# An antibody Fv against the loops of kynurenine formamidase

The surface of kynurenine formamidase covered by this antibody Fv consisted mostly of loops. An acidic loop and a tyrosine-proline-glycine stretch lay under the heavy chain (HC), while the light chain (LC) met a loop of mixed charge and the end of a helix. The structures described here were computed, not measured, and the effect of each swap was likewise inferred from a model's assessment of the predicted interface.

Target sequence: MRMIDLSHFIEEGMPQYPGQPEIKVERLVEVEKDGYQLTELKYVVHLGTHCDAPAHFIEKGDTIEKLPVDFYSGEAVIVDVPHLPDRLMRPELLEGVDLKEGDIVIFRTGMSKYWREEAYIKEFPYLTEELAHFLVDKKVKAIGLDTISPDPVETEDFPVHHVLLGNKVGIIENLTNLEAIDKKRFLFIALPLKIKGSDGSPVRAVAILE

Starting Fv: VH: QVQLQESGPGLVKPSETLSLTCTVSGFSVSGRTAHWVRQAPGKGLEWLGVILPIGGTLYNTPFTSRLTISVDTSKNQFSLKLSSVTAADTAVYYCARVKDQAGFHWGQGTLVTVSS VL: EIVLTQSPDFQSVTPKEKVTITCRASQSNYSPRHWYQQKPDQSPKLLIKHISTLESGIPSRFSGSGSGTDFTLTINSLEAEDAATYYCQQSEFFPYTFGQGTKLEIK

Numbering runs sequentially along each chain rather than by an antibody convention, and residues without an HC or LC label belong to the target. Each round was built on, and compared with, the best design so far, called the parent.

## CDR-H2 and CDR-L3

Round 1 combined HC P53->H/I54->T with LC E92->H/F93->R, and computed binding fell sharply. In the parent's CDR-H2, HC P53 had rested against E156, and HC I54 had covered Y17, P18, G19 and Q20. In CDR-L3, LC E92 had touched D86 and made a backbone hydrogen bond to R87, while LC F93 lay against P85, R87 and E123. The variant could not be placed reliably on the target, so the loss of nonpolar packing was only a possible cause.

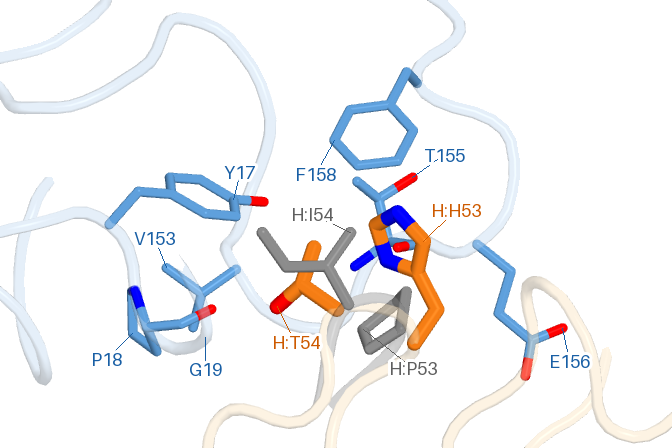
HC P53->H/I54->T is overlaid near target Y17, P18, G19 and E156, with old side chains in gray, new ones in orange and target residues in blue. The close-ups each come from a single predicted structure, whose polar contacts are dashed; a bond that most other predictions lack is treated as absent in the text.

In round 2, HC I54->K with LC N29->V lowered computed binding. The first swap put a charge where isoleucine had covered the Y17 loop, and the second replaced a CDR-L1 asparagine that had touched H83. Lysine may have been a poor partner for the tyrosine and proline rings, but no dependable structure emerged to check this.

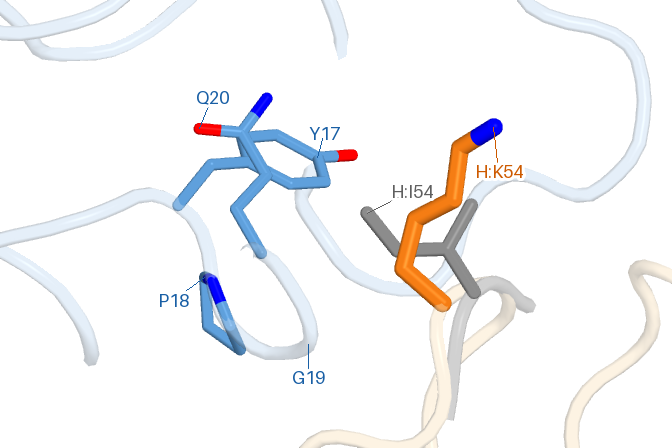
HC I54->K is overlaid beside target Y17, P18, G19 and Q20.

Round 3 tried HC I54->F with LC F93->W, and computed binding dropped steeply. Both positions stayed hydrophobic but grew, one facing the Y17 loop and the other P85, R87 and E123. The larger rings may not have fitted, although the variant's position was too uncertain to show a clash.

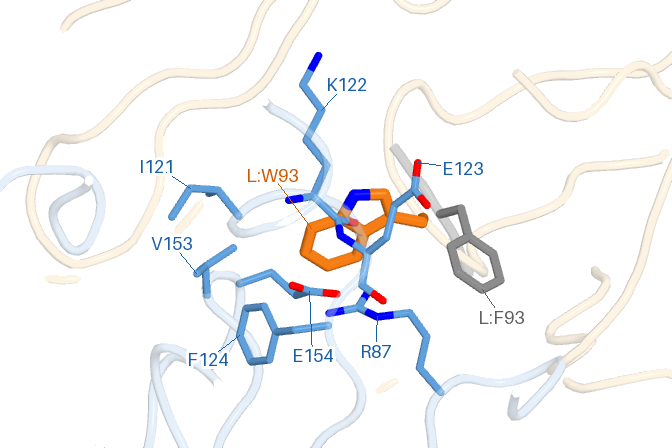
LC F93->W is overlaid near target R87, K122, E123 and F124.

HC R32->K with LC F93->S, in round 4, also sent computed binding far down. HC R32 in CDR-H1 had formed a salt bridge with E156. Lysine preserved that positive charge, whereas serine gave up the entire ring of LC F93. The serine was the more drastic change chemically, but the complex was too poorly defined to assign the loss.

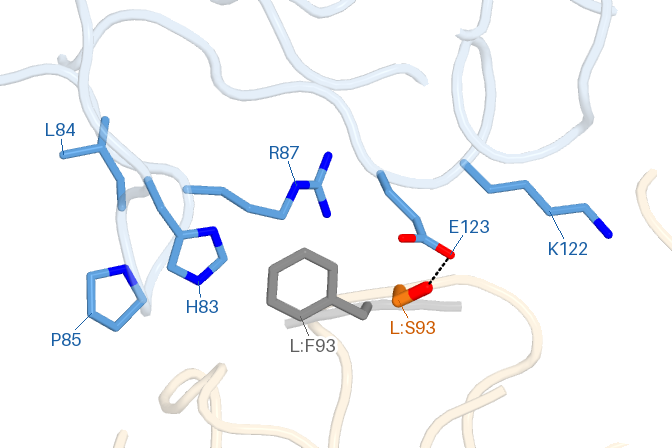
LC F93->S is shown with target P85, R87, K122 and E123.

Round 5 brought together HC R32->K/I54->F and LC F93->S, with another large fall in computed binding. Adding a ring opposite the Y17 loop thus failed to rescue the previous pair, and again no trustworthy arrangement was predicted. The starting Fv remained the parent.

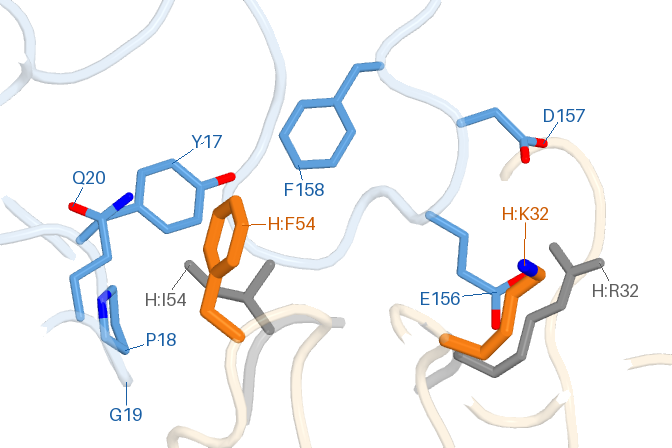
HC R32->K/I54->F is shown with target Y17, P18, G19 and E156.

## Around the P85 and E156 loops

With HC T33->L and LC R33->L/E92->N in round 6, computed binding went down. HC T33 had touched E154 and held E156 through both a backbone and a side-chain hydrogen bond. Leucine kept the backbone bond and leaned on both glutamates, but had no hydroxyl to offer. LC L33 lost the arginine's salt bridge to D86, while LC N92 kept the backbone bond to R87 and traded contact with D86 for a hydrogen bond to the P85 backbone. The lost polar contacts may have mattered in this parent, but their separate costs were unknown.

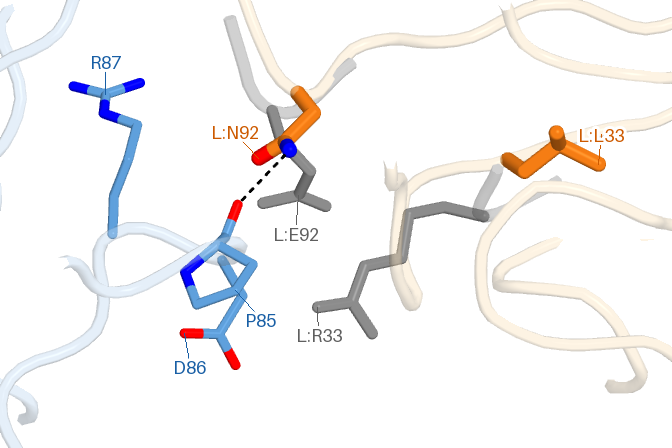
LC R33->L/E92->N is shown against target P85, D86 and R87.

Round 7 paired HC Q101->R with LC Y30->F, and computed binding rose. The glutamine in CDR-H3 had made no lasting contact, whereas the longer arginine reached Y126 with a hydrogen bond. In CDR-L1, the ring that had lost its hydroxyl shifted from H83 to P85, and proline is a common partner for an aromatic face. Either change could have supplied the gain, and both were carried forward.

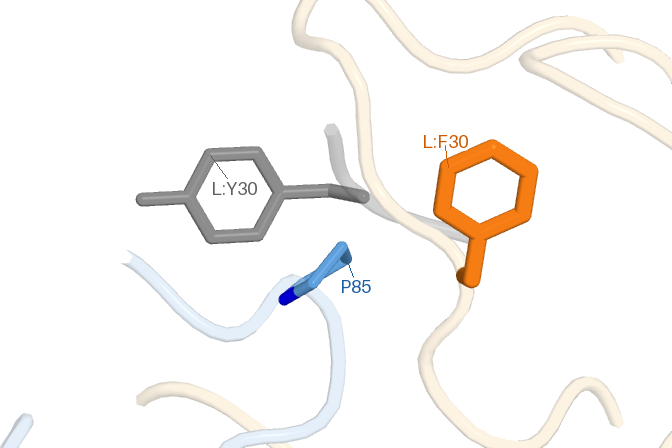
LC Y30->F is overlaid beside target P85.

Round 8 introduced HC G56->L/R97->K and LC S31->F/E92->H; computed binding plunged. HC G56 had only grazed P18 and G19, as LC S31 had grazed D86, so bulky replacements may have lacked room. The other swaps altered HC R97, a salt-bridge partner of E156, and LC E92, which had lain against D86. Without a reliable placement, these explanations could not be told apart.

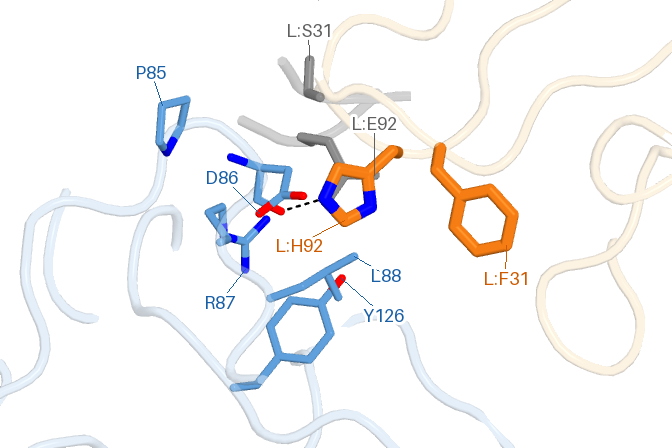
LC S31->F/E92->H is shown near target P85, D86, R87 and L88.

In round 9, HC R32->K/T33->V/I54->L raised computed binding. HC K32 still lay against E156 but without the salt bridge. HC V33, similar in shape to threonine, kept the packing on E154 and E156 and the backbone bond to E156, losing the side-chain bond. HC L54 touched Y17 and G19 but no longer P18 or Q20.

These lost contacts did not explain the gain. They did suggest that neither the arginine nor the hydroxyl was essential in CDR-H1, and the tolerated lysine cast more suspicion on LC F93->S in rounds 4 and 5. All three swaps entered the parent.

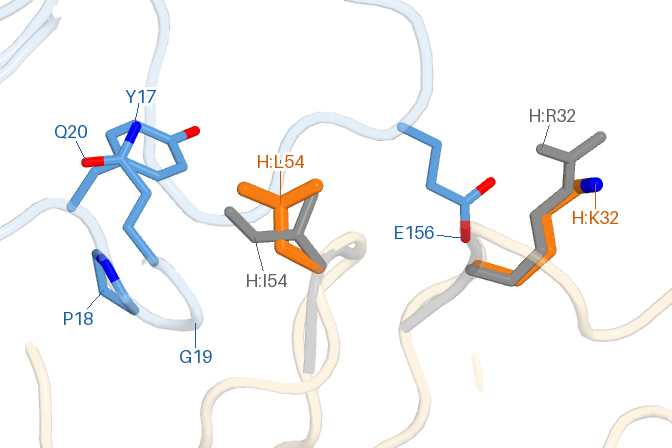
HC R32->K/I54->L is shown with target Y17, P18, G19, Q20 and E156.

## The light chain at D86 and R87

Round 10 made the swaps LC N29->V/E92->R, which drove computed binding far down. LC V29 lost a faint contact with P85. LC R92 retained the glutamate's contacts and added hydrogen bonds to Y126 and the D86 backbone. Elsewhere, HC R101 gained salt bridges with E129 and D157, and LC F30 met D86. However, LC F93 left E123 and LC F94 left K122, so the new polar contacts may have come at the price of unseating the CDR-L3 rings.

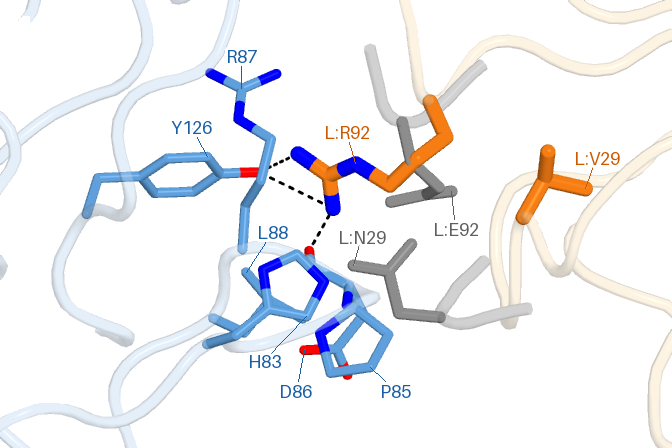
LC N29->V/E92->R is shown near target P85, D86, R87 and Y126.

Round 11, HC L52->G with LC S31->G/E92->D/F94->W, cut computed binding severely. HC L52 had spanned P18, V153 and E154, and glycine removed that side chain altogether. The LC swaps trimmed a residue that had skimmed P85, shortened the acid beside D86 and enlarged the ring against K122 and E154. A cavity left by the leucine was a plausible cause, though the prediction settled on no clear complex.

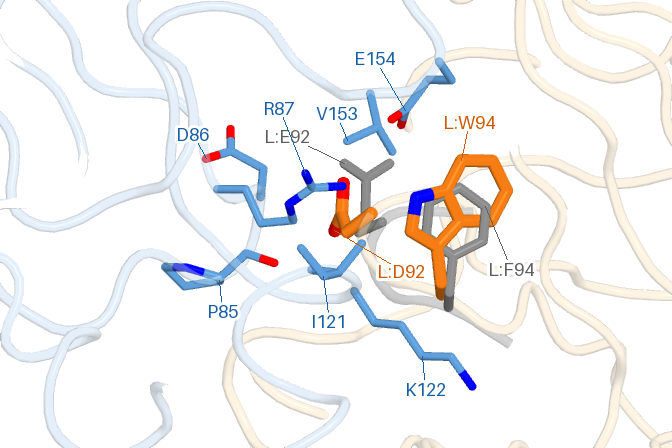
LC E92->D/F94->W is overlaid near target D86, R87, K122 and E154.

In round 12, LC R33->L/E92->N left computed binding about level. The salt bridge to D86 disappeared, as in round 6. This time LC N92 stayed against D86, while holding R87 and adding the hydrogen bond to the P85 backbone. Either the bridge contributed little or the new bond offset its loss. The parent was kept.

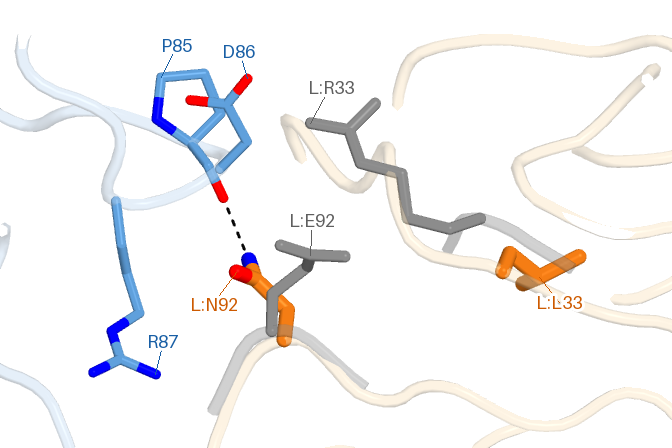
LC R33->L/E92->N is drawn with target P85, D86 and R87.

## The surface from P18 to K122 and E123

Round 13 joined HC K32->Y/G56->I to LC R33->M, and computed binding went down a long way. The swaps removed positive charges beside E156 and D86 and put a branched side chain where glycine had brushed P18 and G19. The resulting complex was uncertain. As in round 8, a large loss accompanied added bulk at HC G56, hinting at limited space there.

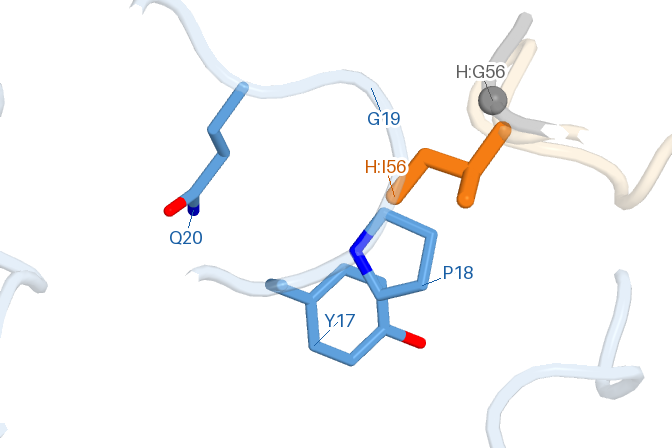
HC G56->I is overlaid beside target Y17, P18, G19 and Q20.

Round 14 combined HC V33->L/L58->F/D100->H with LC F94->Y, and computed binding went up. HC L58 had scarcely reached I121, K122 and V153, whereas phenylalanine packed against all of them and P18. These residues offered a largely nonpolar surface, lysine's carbon chain included, well suited to a broad ring. LC Y94 kept the contacts with K122 and E154 and added a hydrogen bond to E154, a natural acceptor for its hydroxyl.

HC L33 preserved the E154 contact and the backbone bond to E156, though it no longer packed on E156. HC H100, like the aspartate before it, made no persistent contact, but removing a negative charge may have suited the acidic site. Meanwhile HC P53 gained E154 and HC R101 gained L88, as HC L54 lost G19 and LC E92 lost its backbone bond to R87. The two new rings offered the clearest explanation, but no swap was tested alone. All four passed into the parent.

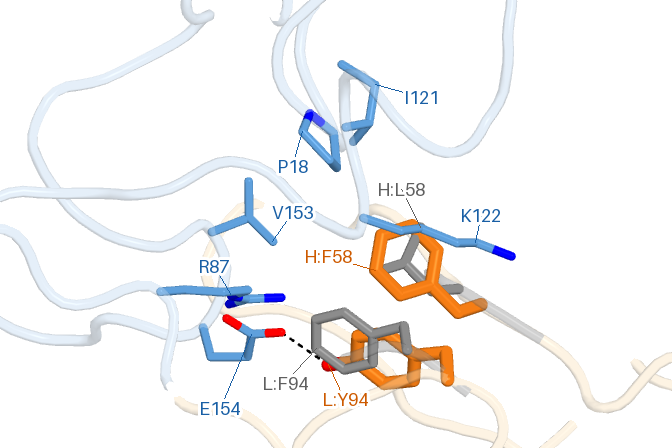
HC L58->F and LC F94->Y are shown with target P18, I121, K122, V153 and E154.

HC G55->H/F58->Y, in round 15, brought computed binding steeply down. HC H55 only skimmed G19, as glycine had. HC Y58 kept K122 but lost P18, I121 and V153, suggesting that its hydroxyl was hard to accommodate on that nonpolar patch. Replacing a loop glycine could also have strained the backbone. A new hydrogen bond from HC R101 to the D86 backbone and the restored bond between LC E92 and R87 did not compensate.

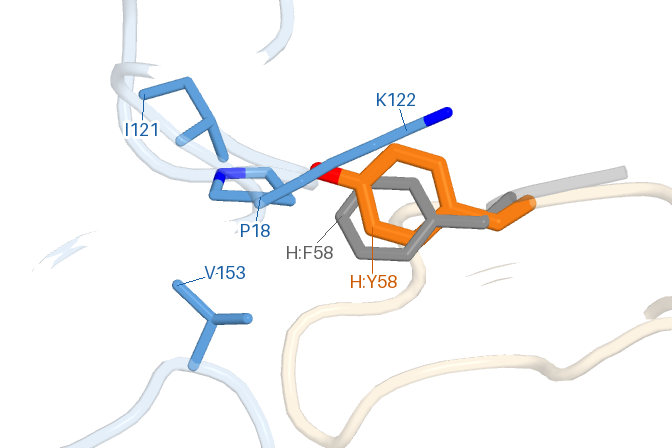
HC F58->Y is shown with target P18, I121, K122 and V153.

Round 16 tested LC N29->V/F93->K/Y94->F, and computed binding fell heavily. LC V29 lost glancing contacts with H83 and P85, and LC F94 kept its packing but lost the hydrogen bond to E154. LC K93 stayed against E123 and added a salt bridge to it, while HC R101 gained a bond to the D86 backbone. The missing hydroxyl was one suspect. The valine was another, since it had also accompanied the losses in rounds 2 and 10.

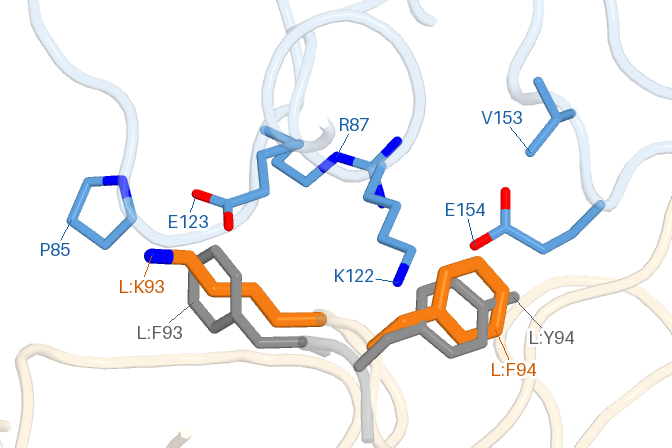
LC F93->K/Y94->F is shown near target R87, K122, E123 and E154.

After HC S28->P with LC F93->R in round 17, computed binding was essentially unchanged. Neither serine nor proline at HC position 28 engaged the target. LC R93 maintained the contact with E123 and formed a salt bridge there, to no evident net benefit. A long cation thus seemed tolerable at this position, which pointed toward the other swaps as the cause of the fall in round 16. The parent was retained.

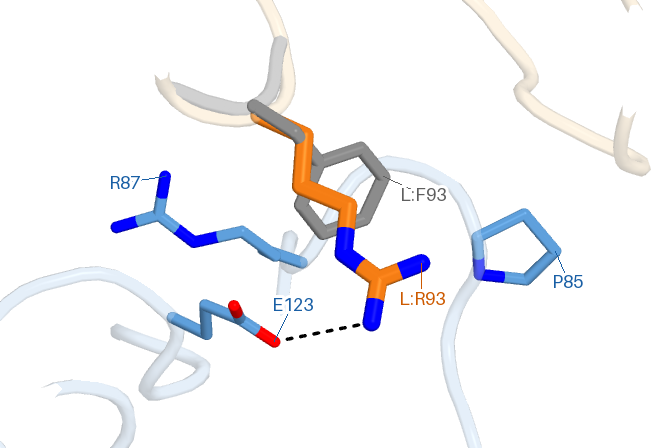
LC F93->R is shown with target P85, R87 and E123.

## The assembled interface

The best design was the one from round 14: VH: QVQLQESGPGLVKPSETLSLTCTVSGFSVSGKLAHWVRQAPGKGLEWLGVILPLGGTFYNTPFTSRLTISVDTSKNQFSLKLSSVTAADTAVYYCARVKHRAGFHWGQGTLVTVSS VL: EIVLTQSPDFQSVTPKEKVTITCRASQSNFSPRHWYQQKPDQSPKLLIKHISTLESGIPSRFSGSGSGTDFTLTINSLEAEDAATYYCQQSEFYPYTFGQGTKLEIK

It carried HC R32->K/T33->L/I54->L/L58->F/D100->H/Q101->R and LC Y30->F/F94->Y. Its computed binding stood far above that of the starting Fv, and its interface was predicted with moderate confidence.

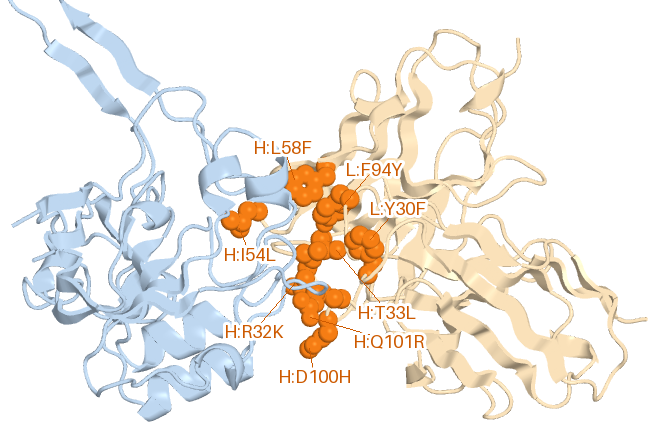
The whole complex is shown with the target in pale blue, the Fv in pale orange and the side chains that differ from the start as orange spheres.

The predictions favored a nonpolar CDR-H2, with HC L52 on P18, V153 and E154, HC P53 against the acidic loop, HC L54 on Y17 and HC F58 across P18, I121, K122 and V153. The acidic loop took a salt bridge from HC R97, a hydrogen bond from LC Y94, packing from HC K32 and a backbone bond from HC position 33, where an aliphatic side chain sufficed. HC R101 reached L88 and Y126, LC E92 formed a salt bridge with R87, and LC position 93 met E123 with either phenylalanine or arginine.

Because swaps always came in groups, preferences at single positions remained inferences. The predictions disfavored designs that enlarged HC G55 or G56, stripped HC L52, added a hydroxyl to HC F58, or put a polar or aromatic residue at HC position 54. In the LC, the same held for valine at 29, histidine or arginine at 92, and serine or tryptophan at 93. Overall, they favored close packing with a few well-placed hydrogen bonds over simply adding salt bridges.